# Substitutions in a minibinder against a DUF6262 family protein

The binder covered a mostly helical surface of a DUF6262 family protein from Priestia endophytica, where a phenylalanine and a tyrosine lay among polar and positively charged residues. All structures and binding effects described here were computed rather than measured, and may be mistaken.

Target sequence: MTKYNRREQLQAVHRARRADTKQKIEAAIQQLIQSSQSINFNSVSKEAGISKATLYNTPQLRKQVETLRQQ

Starting binder, 84 residues: NHNHSGLSPEEVRAIMREVDRIRGESMRSLRRAGLHDKADELRGLRGRSVRTMISTMKRVADEVDDDDISIAIARMVALLSRML

Predicted structure:
Amino acid sequence: MTKYNRREQLQAVHRARRADTKQKIEAAIQQLIQSSQSINFNSVSKEAGISKATLYNTPQLRKQVETLRQQ
Amino acid sequence: NHNHSGLSPEEVRAIMREVDRIRGESMRSLRRAGLHDKADELRGLRGRSVRTMISTMKRVADEVDDDDISIAIARMVALLSRML
């Protein structure tokens, strides 16, 4: 009888969601650069189709947006 | 992630002090920007549950175009989420 591992299933869901979120943010930044649009929390979150809270909680890409915003 | 972080009572108090500080600053910034209704929404969160504060703050952050104000509100969400 196969045991259900709820902890591992939830961890897999979280990993997939984080990967999808990172891909959305990366694509949004690339699109904004290609279209010569301003890069900031507002534009990246709107282009990526994610909330600003979600963007803030993606630390490496949050820092990248903060850096690009100041250029 | 855990159902609760294991925060001590002092850590909870420190989080709530920082959230209250940021909320006050955000309210003032929203009023300077003419966004009185959004400032009123943040004021009305006093005494509400952590989940209610997070839900409202996420929406307000997404509705505010000013990057510095919305980042501050998103920071409050991140702090409060540590208490879930």
């Amino acid at each position: 009888m196969t045991k259900y591992n709820r902890r591992e299933q939830l961890q897999a869901v979280h990993r997939a969601r984080r990967a999808d979120t990172k891909q959305k943010i990366e694509a949004a930044i690339q699109q904004l650069i290609q279209s010569s649009q301003s890069i900031n929390f507002n534009s990246v979150s709107k282009e990526a189709g994610i909330s600003k809270a979600t963007l803030y909680n993606t630390p490496q890409l949050r820092k990248q947006v903060e850096t690009l915003r100041q250029q | 992630n855990h159902n609760h972080s294991g925060l001590s009572p002092e850590e909870v108090r420190a989080i709530m002090r920082e959230v209250d500080r940021i909320r006050g600053e955000s309210m003032r910034s929203l009023r300077r920007a003419g966004l009185h209704d959004k400032a009123d929404e943040l004021r009305g969160l006093r005494g509400r549950s952590v989940r209610t504060m997070i839900s409202t703050m996420k929406r307000v952050a997404d509705e505010v175009d000013d990057d510095d104000i919305s980042i501050a509100i998103a920071r409050m969400v991140a702090l409060l989420s540590r208490m879930l």

The binder met this surface with its third and fourth helices and the loop between them. Its residues 61, 62 and 64 gathered around target Lys52, its aspartates 65, 67 and 68 paired with target Lys46 or Arg69, and its fourth helix lay across target Phe41 and Tyr56. Each trial was built on and compared with the best design so far, called the reference. Substitutions always refer to the binder.

## Trial 1: Lys58Ala/Ile71Val

Lys58, in the third helix, rested against target Ala53, and Ile71, in the fourth, against target Phe41 and Tyr56. Shortening both was computed to be favorable, and the variant became the reference. Val71 kept both aromatic contacts, Ala58 only grazed Ala53, and binder Val77 now reached that residue. Removing a positive charge near a basic surface may have helped, though neither substitution was tested alone.

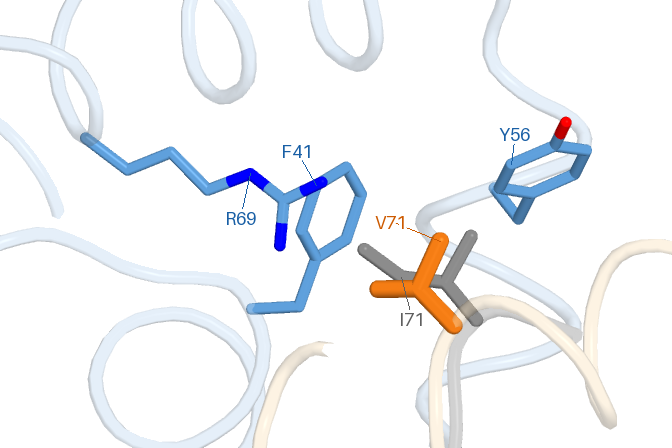
Ile71Val beside target Phe41, Tyr56 and Arg69, with the old side chain gray, the new one orange and target residues blue. Dashes in these pictures mark polar contacts in a single prediction; the discussion ignores those that don't recur across predictions.

## Trial 2: Val64Ile/Asp68Ser

The backbone of loop residue Val64 hydrogen-bonded to target Lys52, while Asp68 formed a salt bridge with target Arg69. Predicted binding was weaker after these substitutions. Ile64 preserved the backbone bond, but Ser68 had no lasting contact with the target, making the lost charge pair the likelier cause.

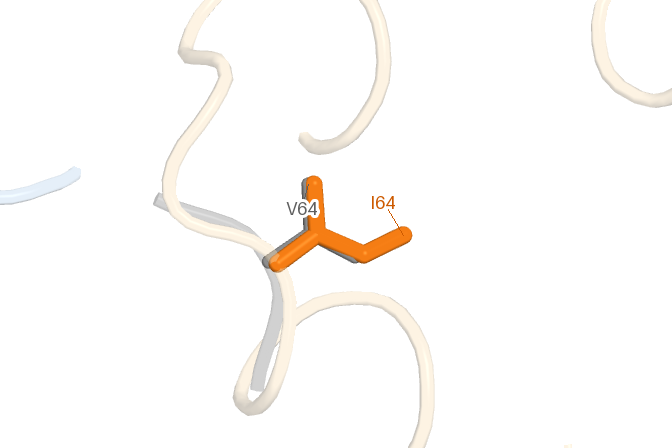
Val64Ile, with no target residue near enough to be drawn.

## Trial 3: His36Asn/Val71Trp

His36, in the second helix, made no regular target contact, and Val71 touched target Phe41 and Tyr56. The predicted effect was positive, and both substitutions were carried forward. Trp71 kept the aromatic partners and extended to target Lys52, Leu55 and Arg62, while Asn36 stayed off the interface. The broad indole ring probably helped by covering more nonpolar surface.

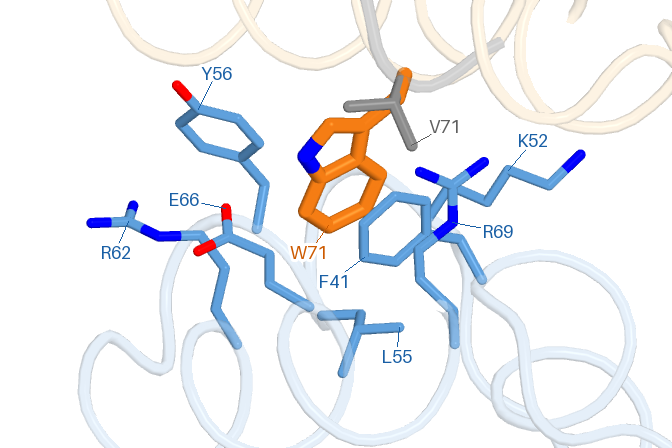
Val71Trp among target Phe41, Lys52, Leu55, Tyr56, Arg62, Glu66 and Arg69.

## Trial 4: Ala74Leu/Arg82Pro

Ala74 lay against target Lys52 and Tyr56, while Arg82, near the end of the fourth helix, had no consistent partner on the target. This pair was expected to reduce affinity sharply. Leu74 touched Phe41 and Lys52, Trp71 traded Lys52 and Leu55 for target Glu66, and binder Arg75 lost Tyr56. Leucine may have competed with tryptophan for space, or proline may have disturbed the helix.

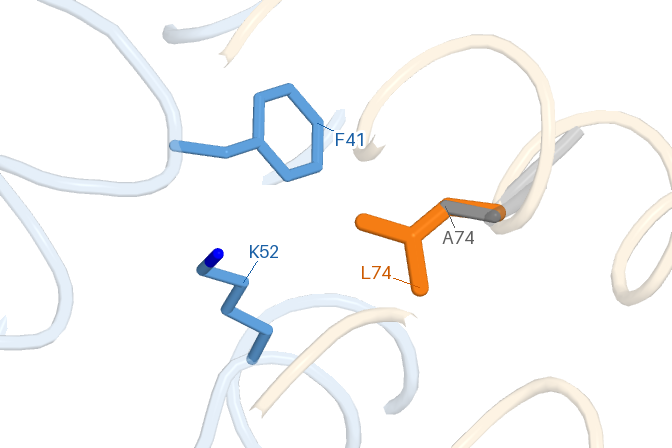
Ala74Leu near target Phe41 and Lys52, with the old binder laid onto the new pose.

## Trial 5: Trp71Val/Ala78Ile

Trp71 spanned the target patch around Phe41 and Leu55, and Ala78 sat against target Tyr56. Predicted binding became much weaker. Val71 reached only Phe41 and Tyr56, Ile78 met target Asn57 instead of the tyrosine, and binder Ser70 and Ala74 lost interactions with Lys52. Since valine had served earlier, the bulkier residue at 78 may have added to the cost of removing the indole.

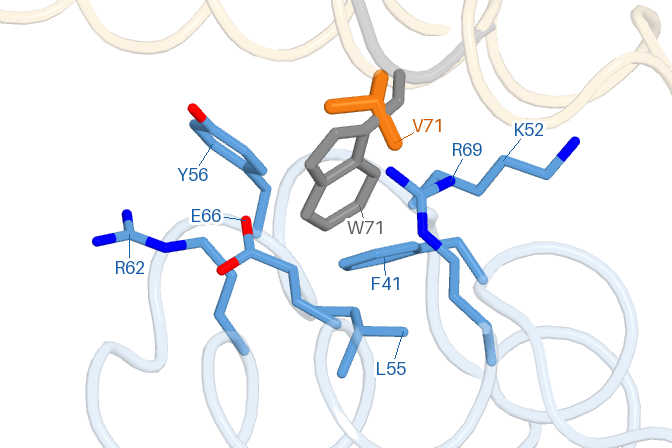
Trp71Val with target Phe41, Lys52, Leu55, Tyr56, Arg62, Glu66 and Arg69.

## Trial 6: Asp62Leu/Trp71Val/Ala74Tyr/Arg75Asp

Asp62 touched target Ser51 and hydrogen-bonded to the backbone of Lys52, while Trp71, Ala74 and Arg75 all contacted target Tyr56. The combination was computed to be highly unfavorable. No reliable bound arrangement emerged, so new contacts could not be assigned. Leucine could not supply the aspartate's hydrogen bond, but so many simultaneous changes left the cause open.

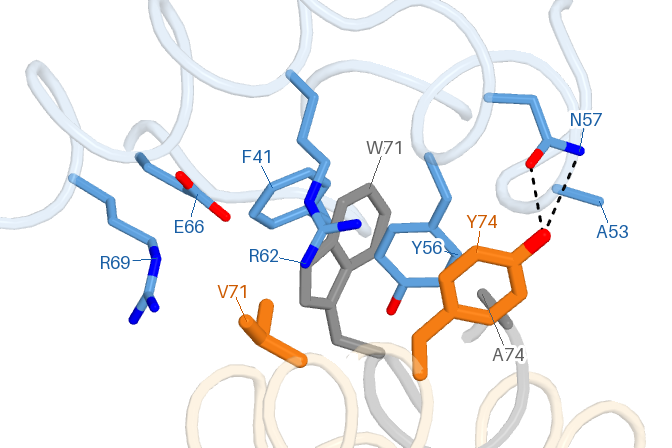
Trp71Val and Ala74Tyr near target Phe41, Ala53, Tyr56, Asn57, Arg62, Glu66 and Arg69.

## Trial 7: Asn1His/Asp20Tyr

Neither Asn1, at the amino terminus, nor Asp20, in the first helix, engaged the target. Predicted binding was essentially unchanged, and the reference was kept. The new residues also stayed out of the interface, which probably explained the tolerance.

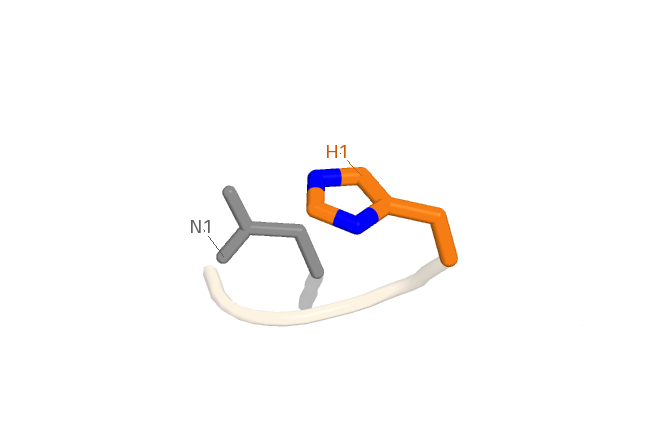
Asn1His, with no target residue within drawing distance.

## Trial 8: Asp62Glu/Asp65Glu/Ser70Ala/Trp71Glu

Asp62 and Ser70 hydrogen-bonded to target Lys52, Asp65 brushed target Asn42, and Trp71 covered the aromatic patch. The predicted effect was strongly negative, and the binder could not be placed with confidence. Putting a carboxylate against nonpolar surface at 71 was a plausible cause, as was disturbing the bonds to Lys52.

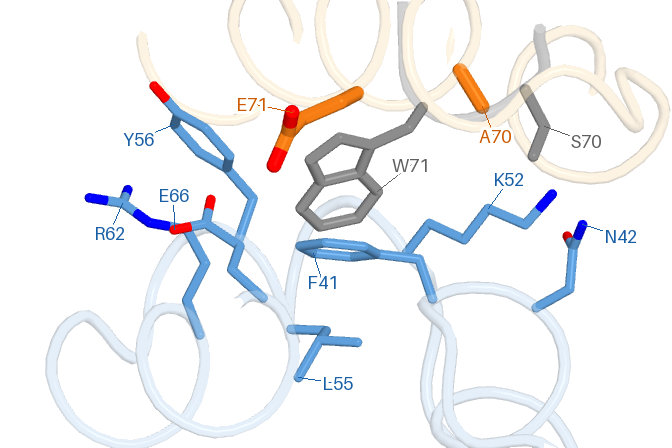
Trp71Glu and Ser70Ala near target Phe41, Asn42, Lys52, Leu55, Tyr56, Arg62 and Glu66.

## Trial 9: Asp66Tyr/Arg75Trp

Asp66, in the loop, had no persistent target contact, whereas Arg75 leaned on target Tyr56. Introducing aromatics at both was expected to reduce affinity greatly. The modelled complex was too uncertain to explain why. Tryptophan might have crowded the tyrosine, or Asp66 might have been stabilizing the start of the fourth helix.

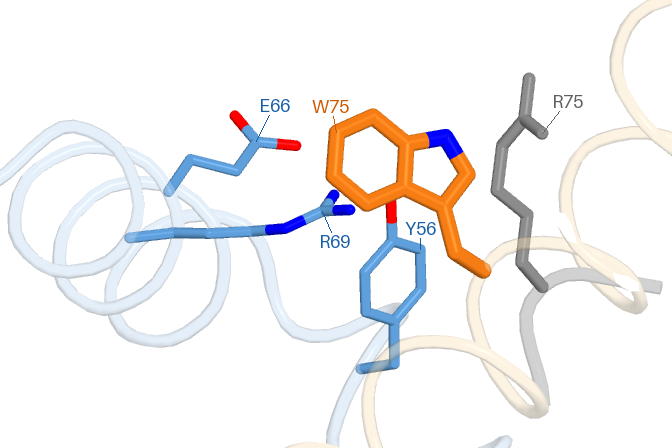
Arg75Trp near target Tyr56, Glu66 and Arg69.

## Trial 10: Ala58Tyr/Asp67His

Ala58 lightly touched target Ala53. Asp67 nestled against target Asn40 and Phe41, hydrogen-bonded to the backbone of Phe41 and Asn42, and formed a salt bridge with Arg69. Predicted binding was far weaker, with no dependable binding geometry. Histidine was unlikely to reproduce a carboxylate's network, although the bulk of Tyr58 could also have interfered.

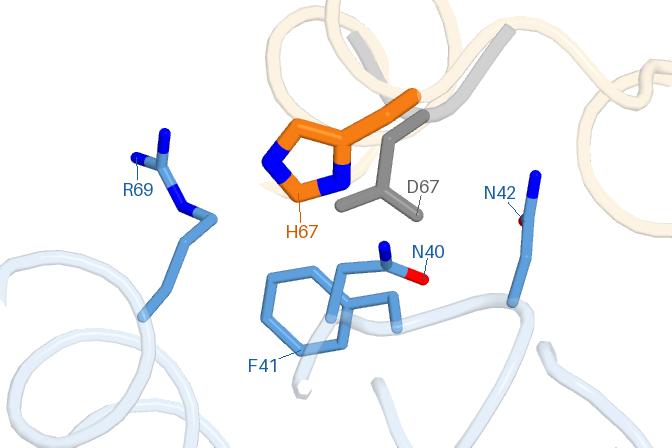
Asp67His beside target Asn40, Phe41, Asn42 and Arg69.

## Trial 11: Asp20Asn/Trp71Ile/Ala74Leu/Arg75Glu

Asp20 was away from the interface, while Trp71, Ala74 and Arg75 surrounded target Tyr56, the first two also touching Lys52. This set was computed to be unfavorable. Leu74 contacted Lys52, Ala53 and Tyr56, and Glu75 hydrogen-bonded to Tyr56, but Ile71 retained only Phe41 and binder Ser70 let go of Lys52. The gains apparently did not offset those losses.

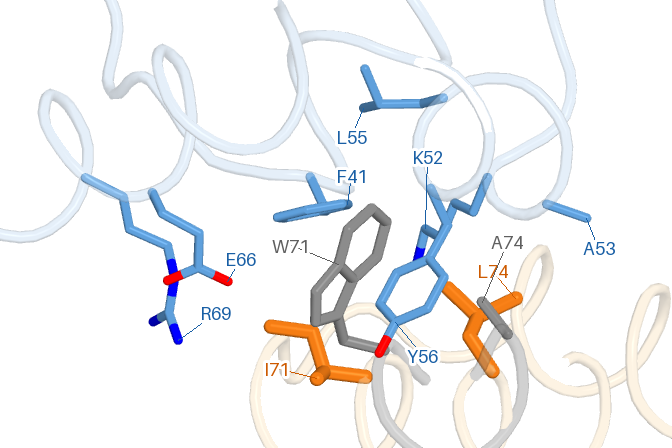
Trp71Ile and Ala74Leu with target Phe41, Lys52, Ala53, Leu55, Tyr56, Glu66 and Arg69.

## Trial 12: Asp62Pro/Asp65Glu

Asp62 held the target backbone at Lys52, and Asp65 made a glancing contact with target Asn42. Replacing them had a large negative predicted effect and left the binder's position unresolved. Proline removed the hydrogen-bonding side chain and could have distorted the end of the third helix, making it the more probable culprit.

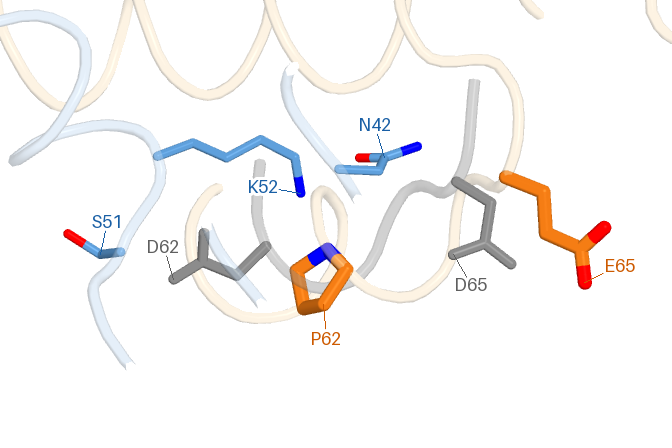
Asp65Glu and Asp62Pro near target Asn42, Ser51 and Lys52.

## Trial 13: Asp67Ser/Ala74Trp

Asp67 linked target Arg69 with the backbone of Phe41 and Asn42, while Ala74 sat against target Lys52 and Tyr56. The variant was expected to have much lower affinity, and no trustworthy complex was obtained. Serine lacked the charge for the salt bridge, and a second tryptophan beside Trp71 may have overfilled the interface.

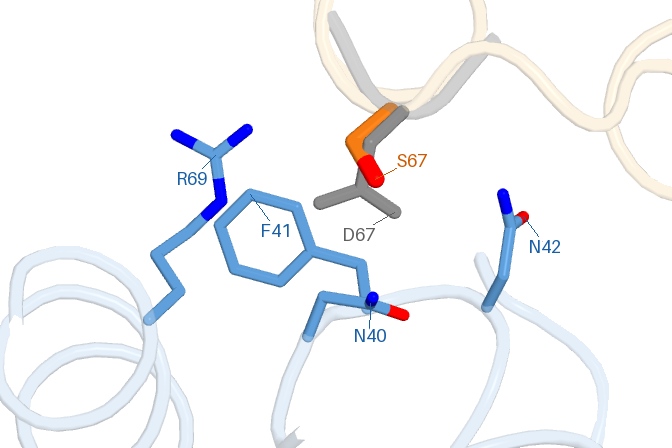
Asp67Ser near target Asn40, Phe41, Asn42 and Arg69, with the variant laid onto the earlier design's pose.

## Trial 14: Val64Glu/Arg75Glu

Val64 bonded to target Lys52 through its backbone, and Arg75 rested on target Tyr56. With glutamate at both, predicted binding weakened. Glu75 touched and hydrogen-bonded to Tyr56, but Glu64 only skimmed Asn42 and Lys52. Binder Ser70 also lost its bond to Lys52, and Ala74 its contact with Tyr56. A loosened hold on the lysine seemed the likeliest reason.

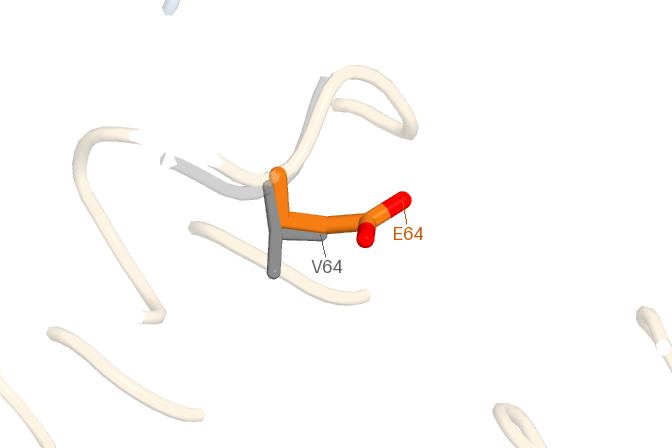
Val64Glu, with no target residue close enough to appear.

## Trial 15: Ala61Glu/Asp67Thr

The backbone of Ala61 hydrogen-bonded to target Lys52, and Asp67 engaged target Asn40, Phe41, Asn42 and Arg69. These substitutions were computed to be very unfavorable, yielding no credible placement of the binder. Threonine, like serine, offered a hydroxyl where a carboxylate probably mattered, though Glu61 may have shared the blame.

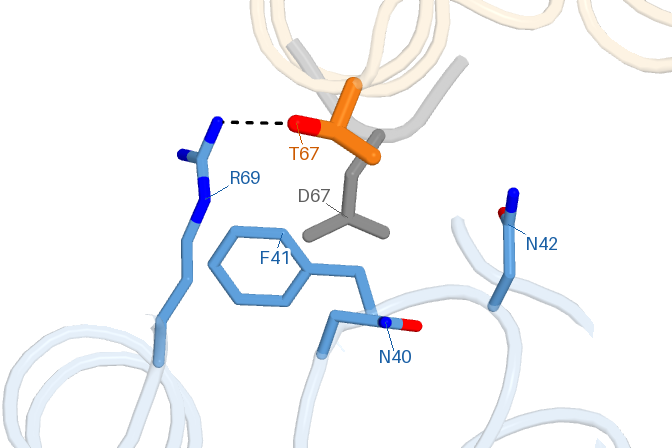
Asp67Thr beside target Asn40, Phe41, Asn42 and Arg69.

## Trial 16: Asp62Glu/Val77Ile

Asp62 contacted target Ser51 and the backbone of Lys52, and Val77 lay against target Ala53. Adding a carbon to each made predicted binding much weaker. Glu62 and Ile77 made only faint contact with Lys52 and Ala53, respectively. Binder Val64 and Ser70 lost their hydrogen bonds to Lys52, and Trp71 its contact with it. Charge was conserved, suggesting that side-chain length mattered in this close fit.

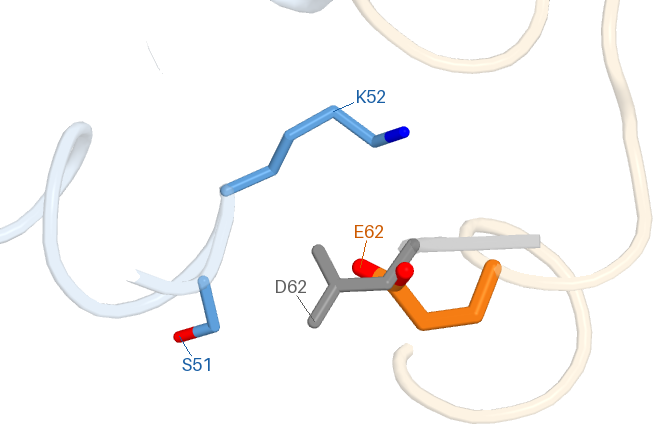
Asp62Glu next to target Ser51 and Lys52.

## Trial 17: Asp62Leu/Arg75Leu

Asp62 accepted a hydrogen bond from the backbone of target Lys52, while Arg75 touched target Tyr56. The predicted effect of two leucines was severely negative, and the binding mode became uncertain. Leucine resembled aspartate in shape but could not accept that bond, which probably contributed; the effect of Leu75 could not be separated.

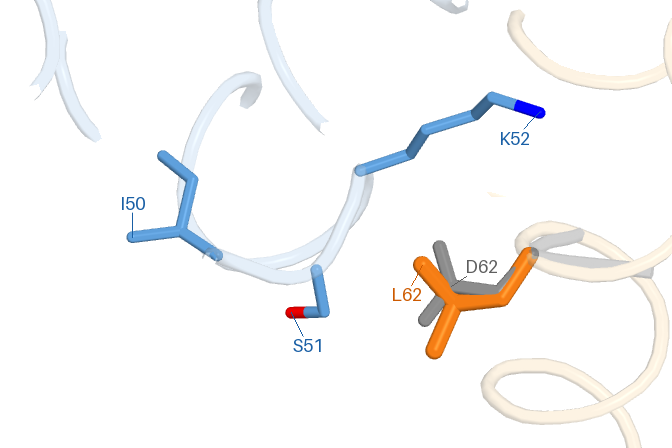
Asp62Leu near target Ile50, Ser51 and Lys52, with the variant laid onto the earlier design's pose.

## Trial 18: Trp71Val/Ala72Pro/Ala74Leu/Arg75Glu

Trp71, Ala74 and Arg75 contacted target Tyr56 and, between them, Phe41, Lys52, Leu55 and Arg62; Ala72 had no stable target contact. The combination was expected to enhance affinity and became the reference. Val71 touched Phe41 and Tyr56, Leu74 covered Lys52, Ala53 and Tyr56, and Glu75 hydrogen-bonded to Tyr56. Binder Asp65 settled against Asn42, while Ser70 released Lys52.

Leu74 and Glu75 had made the same contacts in trial 11, so the different outcome lay with positions 20, 71 or 72. Valine may have fitted beside leucine better than isoleucine did, or Pro72, itself off the interface, may have adjusted the helix.

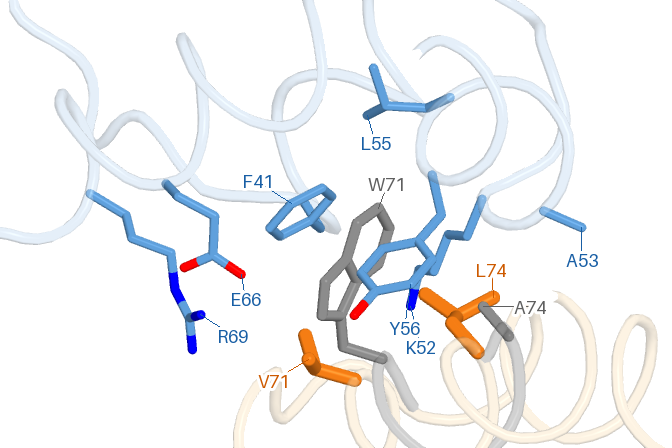
Trp71Val and Ala74Leu with target Phe41, Lys52, Ala53, Leu55, Tyr56, Glu66 and Arg69.

## Trial 19: Asp67His/Val71Pro/Glu75Leu/Ala78Lys

Asp67 held its network with target Asn40, Phe41, Asn42 and Arg69, while Val71, Glu75 and Ala78 all met target Tyr56. Predicted binding was far weaker, and no convincing complex remained. Likely liabilities included the loss of both carboxylates, consecutive prolines within a helix, and a lysine added near a basic surface.

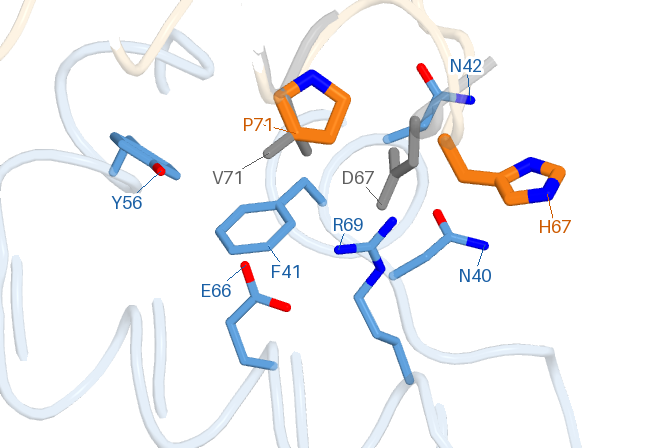
Asp67His and Val71Pro near target Asn40, Phe41, Asn42, Tyr56, Glu66 and Arg69, with the variant laid onto the earlier design's pose.

## The final design and what the predictions favored

The best design came from trial 18 and carried His36Asn/Lys58Ala/Ile71Val/Ala72Pro/Ala74Leu/Arg75Glu relative to the start. Its predicted binding was much stronger than the starting binder's, and its interface was modelled with confidence.

Final sequence: NHNHSGLSPEEVRAIMREVDRIRGESMRSLRRAGLNDKADELRGLRGRSVRTMISTMARVADEVDDDDISVPILEMVALLSRML

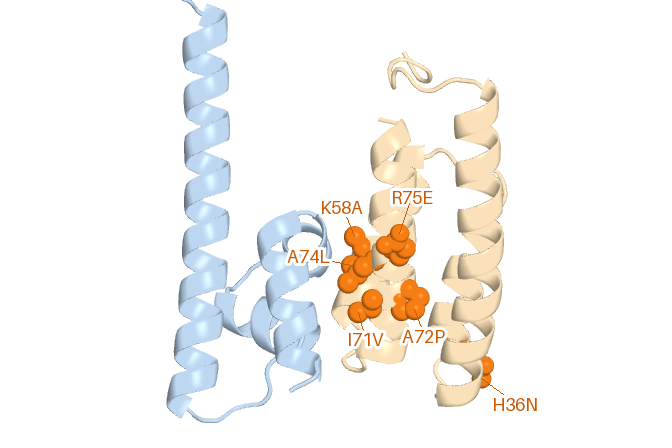
The final complex, with the target pale blue, the binder pale orange and side chains that differ from the start as orange spheres.

The predictions favored short acidic side chains along the polar part of the site. Binder Asp62 and Asp67 bonded to the target backbone, and every variant replacing either fared much worse in the computations, although always alongside other substitutions. Asp65 and Asp68 paired with target Lys46 and Arg69, while the backbone at 61 and 64 held Lys52.

Over target Phe41 and Tyr56, the predictions favored nonpolar residues sized to fit together: Trp71 with Ala74, or, better, Val71 with Leu74 in the company of Pro72 and Glu75. Glutamate at 75 supplied a hydrogen bond to the tyrosine, and small Ala78 lay against it. The predictions argued against lengthening Asp62, removing the charge at 62, 67 or 68, placing a charge at 71 and, more tentatively, adding aromatic bulk at 58, 74 or 75 or enlarging residue 78.